# Side-chain substitutions in a minibinder against a GGDEF domain protein

The target was a GGDEF domain-containing protein from Sphaerotilaceae, possibly a single domain of it.

Target sequence: MDDLKREAARAQRHRHDGVLMLLELDPWARLQQQFGDECIQALDERLDQLVRQQLRGGDWLLPLPRGVWAAYLPCTDPLGALDAADRVRARVATLDYRWAGQAMPLSASLGLAHWQDWRREPQQGADQLLQQARQALAMARGAGCNCVRAYAAMPSGRNRYSGTRPA

The binder was an 83-residue minibinder that started from this sequence: MKQDIINIIDGMIDAVEKDGEDPKEDKKDIKKLREYKAKIEKAKASDNKELKKISEKLLKYAKKMKPDIATQLSKLEYVISQL

The site combined a helical stretch of the target (P78, L79, L82, D83, D86), strand residues (H114, V148, R149, A150) and loops extending to R160. The starting binder met it mainly through helix 4. All structures and binding outcomes described here were computed, and none was measured.

## A70D

Binder A70, on helix 4, only grazed target V148 and R149. In terms of predicted binding, A70D was a large improvement over the starting design and became the current lead.

The aspartate formed a salt bridge with target R149, which probably drove the gain. As the pose shifted, binder S74 also hydrogen-bonded to that arginine, and binder S81 met target A152.

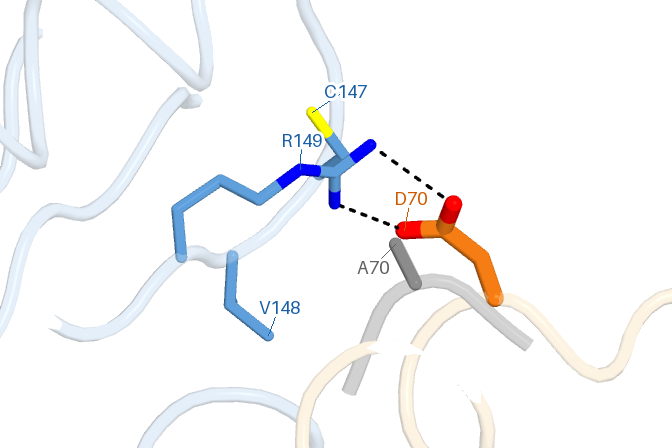
A70D is shown with the old side chain gray, the new one orange, and target C147, V148 and R149 blue. The close-ups each come from a single predicted structure, whose polar contacts are dashed; the text follows the consensus of the predictions, so the two can differ.

## T71N and Q82F

On helix 4, binder T71 lay against target L82 and D86 and hydrogen-bonded to the latter, while Q82 brushed target A152 and P155. The predicted verdict on this candidate was an impaired binder.

N71 hydrogen-bonded to target D83 and still touched D86 but left L82, and F82 rested on target A153. Lost nonpolar contact at binder position 71 may have mattered, although neither substitution was tested alone.

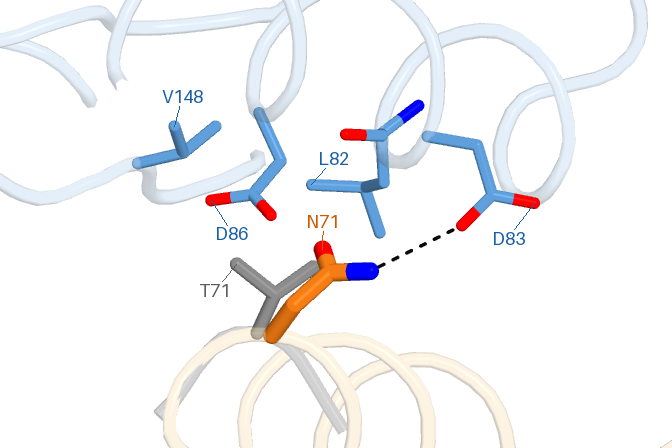
T71N is shown with target L82, D83, D86 and V148.

## S74K and Q82S

Binder S74, on helix 4, touched target L82 and hydrogen-bonded to R149 and the V148 backbone, whereas binder Q82 was peripheral. What the pair did to computed binding was reduce it sharply.

No reliable pose emerged. A long, positive lysine might fit poorly beside target R149, but that remained conjecture.

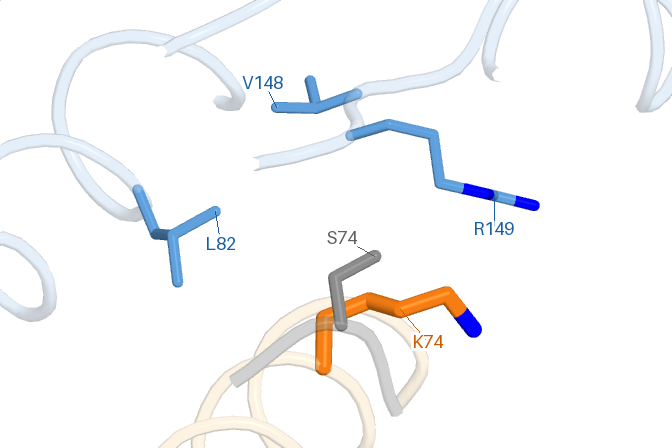
S74K is shown with target L82, V148 and R149.

## K60D and T71I

Binder K60, on helix 3, had no lasting target contact, and T71 sat on target L82 and D86, hydrogen-bonding to D86. Together the substitutions were predicted to make the binder superior to the current lead, and both were carried forward.

I71 kept the packing without the hydrogen bond, and D60 stayed unengaged. In the shifted pose, binder S74 left target L82 and binder S81 left target A152. Isoleucine plausibly suited the leucine surface better, though a longer-range charge effect from D60 could not be excluded.

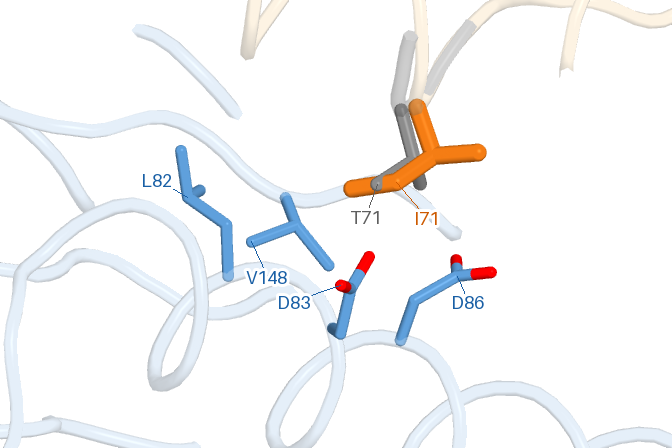
T71I is shown with target L82, D83, D86 and V148.

## S74D and S81L

Binder S74 hydrogen-bonded to target R149 and the V148 backbone, and S81, near the end of helix 4, now lay on target M154. With these substitutions, the binder was expected to bind far less strongly.

The candidate could not be placed with confidence. Despite the nearby arginine, a carboxylate may have been hard to accommodate so close to the target backbone, and S81L may also have contributed.

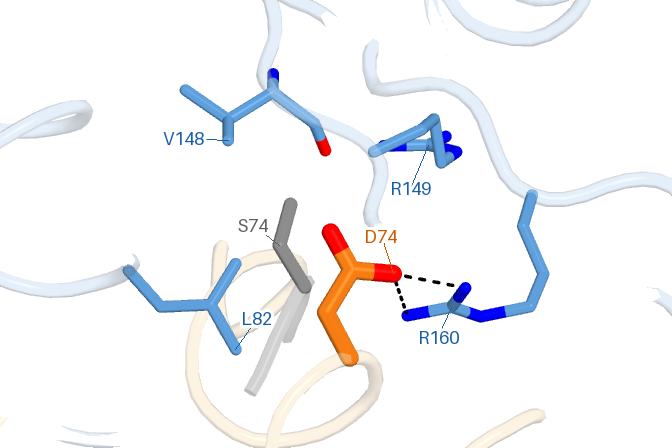
S74D is shown with target L82, V148, R149 and R160.

## S74M and S81F

The same binder serines, one bonded to target V148 and R149 and the other touching M154, were replaced with large nonpolar residues. As modelled, this appeared to impair binding severely.

M74 packed against target L82, R149 and A150 in a shifted pose, while F81 found no steady partner. The added bulk perhaps displaced helix 4 from a better seat.

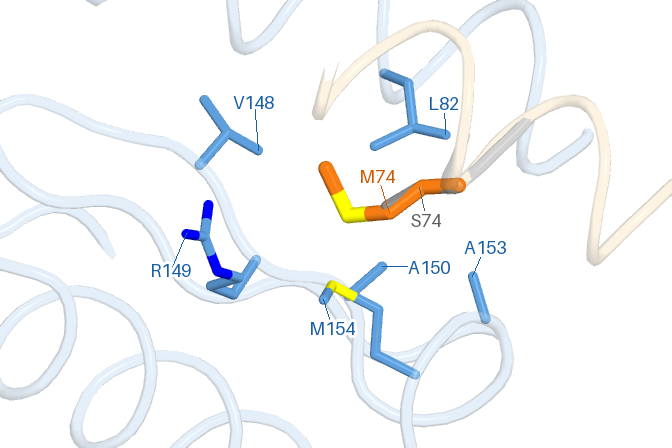
S74M is shown with target L82, V148, R149 and A150, with the old binder laid onto the new pose.

## K75E and E77R

Binder K75 lay across target L79, L82 and D83, forming a salt bridge with D83, while E77, also on helix 4, had no stable contact. For predicted binding, these charge reversals were a long step backward.

There was no dependable pose to inspect. A glutamate facing target D83 would probably replace attraction with repulsion, and the new arginine may have been unwelcome near the target's basic loop.

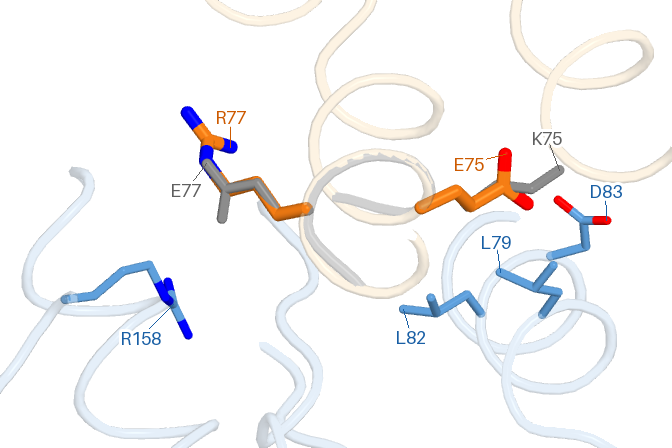
K75E and E77R are laid onto the earlier design's pose beside target L79, L82, D83 and R158.

## D70W and I71Y

Binder D70 paired with target R149, and I71 covered target L82 and D86. The computed verdict on this aromatic candidate was a badly impaired binder.

Its placement was uncertain. Tryptophan could not keep the salt bridge, and adjacent large rings may have crowded the interface.

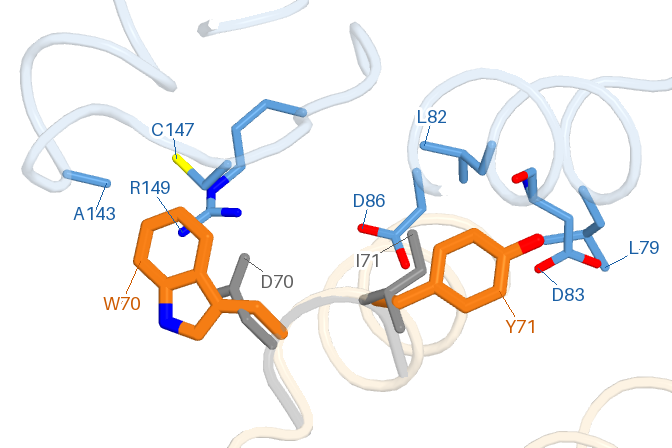
D70W and I71Y are laid onto the earlier design's pose beside target L82, D86, C147 and R149.

## D4I and E56K

Binder D4, on helix 1, touched target L79, while E56, on helix 3, made no persistent contact. The predicted effect of replacing both was a large reduction in binding.

The pose moved, yet I4 still touched target L79 and K56 remained free, so the contacts did not explain the loss. Both substitutions made the binder more positive, a possible liability near an arginine-rich site.

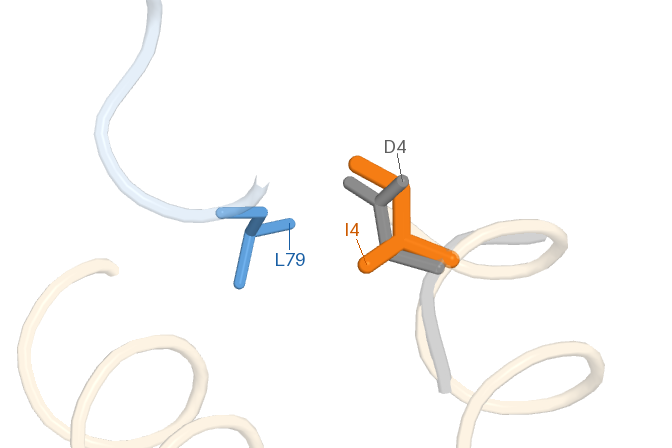
D4I is shown with target L79, with the old binder laid onto the new pose.

## Y78V

Binder Y78, on helix 4, rested on target P78. Valine was predicted to make the binder far inferior to the current lead.

V78 reached target P78 and L79, but the pose shifted, and binder S74 lost its hydrogen bond to target R149 while regaining L82. A short, branched side chain apparently could not seat the helix as the ring had.

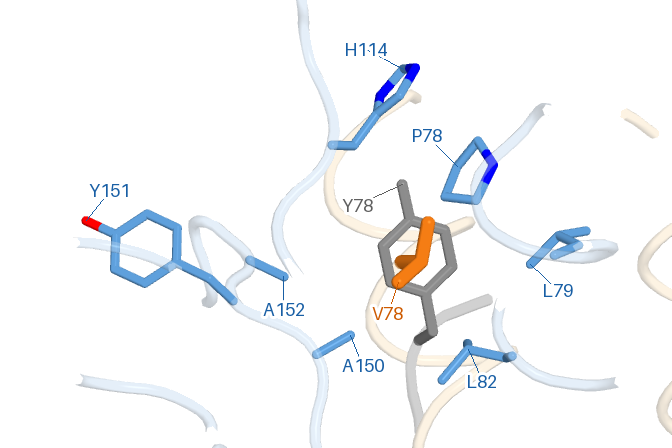
Y78V is shown with target P78, L79, L82 and H114.

## K75L and Y78V

Binder K75 bridged to target D83 and lay along L79 and L82, while Y78 covered target P78. So altered, the binder was expected to hold the target much less strongly.

No convincing pose was found. Y78V had already been damaging alone, so the cost of losing the lysine's salt bridge could not be separated out.

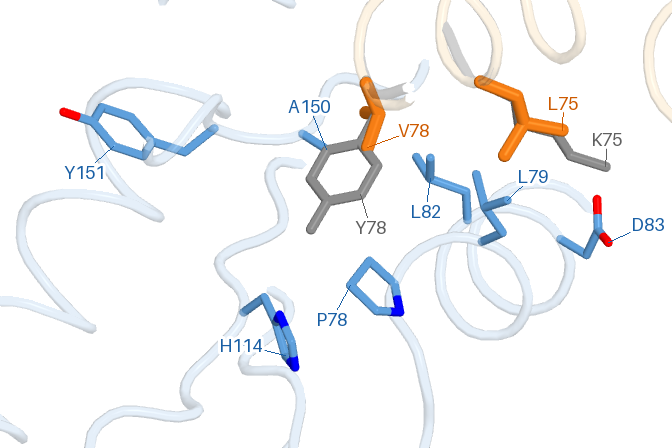
K75L and Y78V are laid onto the earlier design's pose beside target P78, L79, L82 and D83.

## K63M and S74A

Binder K63, on helix 3, had no settled contact, and S74 hydrogen-bonded to target V148 and R149. Modelled together, the substitutions appeared to enhance binding, and both entered the current lead.

M63 packed against target R158 and R160, while A74 only skimmed target L82, V148 and R160. In the new pose, binder L59 also met target R158, and salt bridges joined binder D60 to target R158 and binder D70 to target R160. Removing the lysine's charge may have let this basic loop approach, although neither substitution could be credited alone.

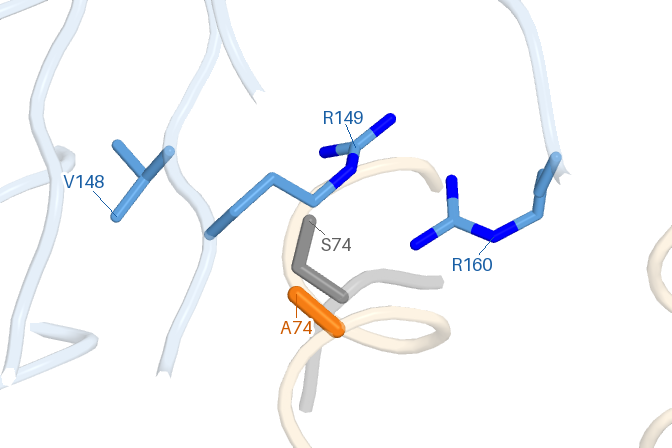
S74A is shown with target V148, R149 and R160.

## Y78S

Binder Y78 now hydrogen-bonded to target H114 as well as resting on P78. In predicted binding, serine was a major step backward.

S78 made only glancing contact with target P78, L79 and L82. Taken with the valine result, this suggested that the position needed tyrosine's reach and broad surface.

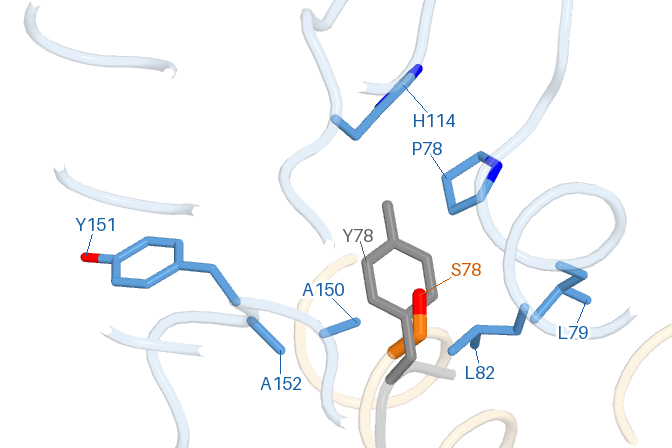
Y78S is shown with target P78, L79, L82 and H114.

## I71T and K75L

Binder I71 contacted target L82 and D86, and K75 lay on target L79 and L82 while pairing with D83. The prediction for this candidate was a greatly impaired binder.

It gave no trustworthy pose. Reduced nonpolar surface and a missing salt bridge could each have loosened the hold on the target helix.

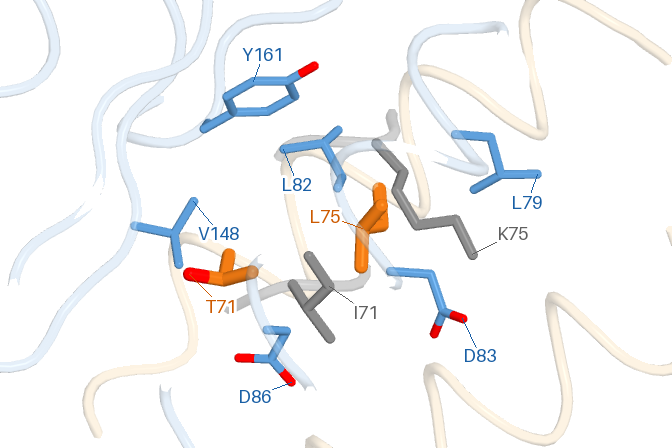
K75L and I71T are shown with target L79, L82, D83 and D86.

## D70N

Binder D70 formed salt bridges with target R149 and R160. What the amide did to modelled binding was reduce it steeply.

N70 had no stable partner. In the shifted pose, binder D60 lost target R158, and binder L73 and E77 lost target R160. Because asparagine is nearly the size of aspartate, the charge was probably what held this region together.

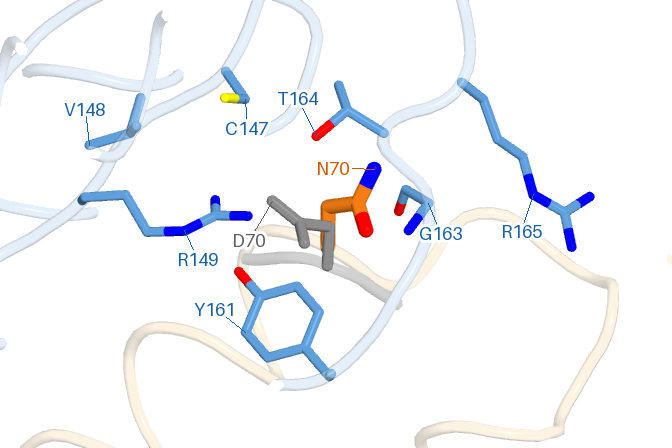
D70N is shown with target C147, V148, R149 and Y161.

## I71K

Binder I71 sat against target L82 and D86. Lysine was computed to leave the binder much inferior to the current lead.

K71 gained a salt bridge with target D83 and still touched D86, but no longer L82. The new ion pair apparently could not repay the lost hydrophobic packing.

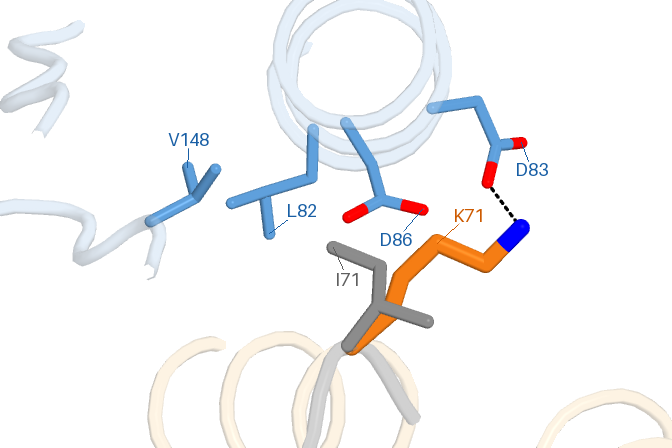
I71K is shown with target L82, D83, D86 and V148.

## D60K

Binder D60, on helix 3, paired with target R158. With lysine restored, the binder was expected to bind about as strongly, and the current lead was retained.

K60 made no steady contact, and the loop contacts rearranged. Binder D70 and L73 took up target R158 and binder E77 hydrogen-bonded to target S156, while some packing on R158 and R160 was lost. This exchange probably compensated for the missing bridge.

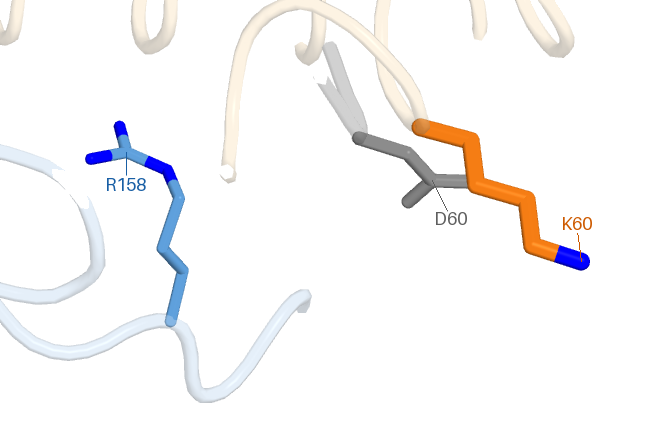
D60K is shown with target R158.

## D70A and I71T

Binder D70 engaged target R149 and R160, and I71 lay on target L82 and D86. Returning both to their starting residues appeared to impair modelled binding severely.

No pose could be assigned with confidence. The loss agreed with the single substitutions at these positions, which pointed to charge at 70 and nonpolar packing at 71.

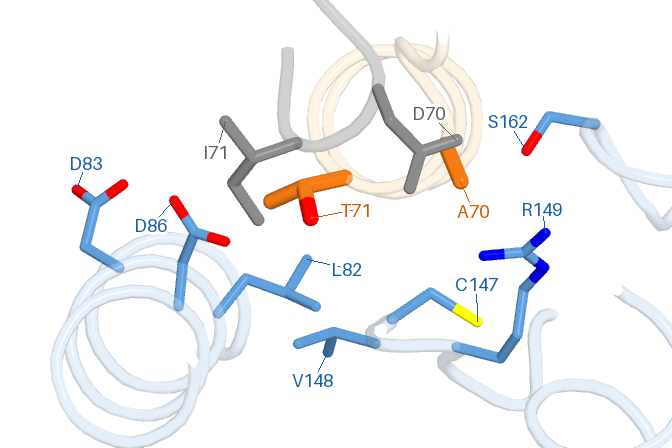
D70A and I71T are shown with target L82, D86, V148 and R149.

## The best design and what the target wants

The best design carried K60D, K63M, A70D, T71I and S74A. It was predicted to bind far better than the start, with a confidently modelled interface.

Final sequence: MKQDIINIIDGMIDAVEKDGEDPKEDKKDIKKLREYKAKIEKAKASDNKELKKISEKLLDYAMKMKPDIDIQLAKLEYVISQL

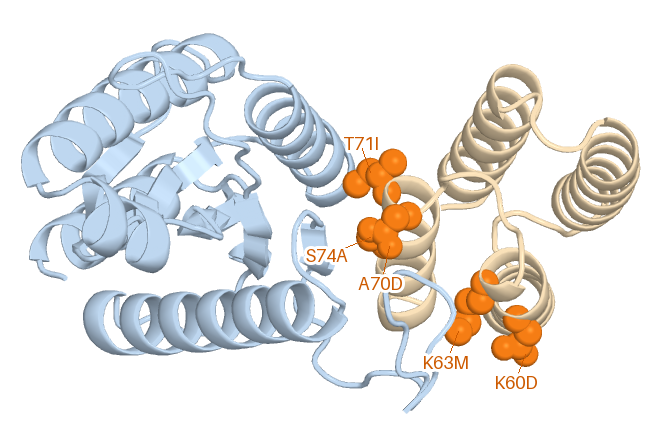
The final complex is shown with the target pale blue, the binder pale orange and the side chains that differ from the start as orange spheres.

The predictions favored an interface carried by binder helix 4, with aspartate at 70 for target R149 and R160, isoleucine at 71 for target L82, and tyrosine at 78 for target P78 and H114. On the weaker evidence of paired substitutions, they also favored lysine at binder position 75 facing target D83, a small residue at 74, and methionine at 63 against the target's arginine-rich loop. Binder position 60 tolerated either charge.

They argued against neutralizing binder position 70, putting a polar or charged residue at 71, or shortening 78. More tentatively, they disfavored bulk or charge at 74, loss of the lysine at 75, and removing the acids at 4 and 56 together.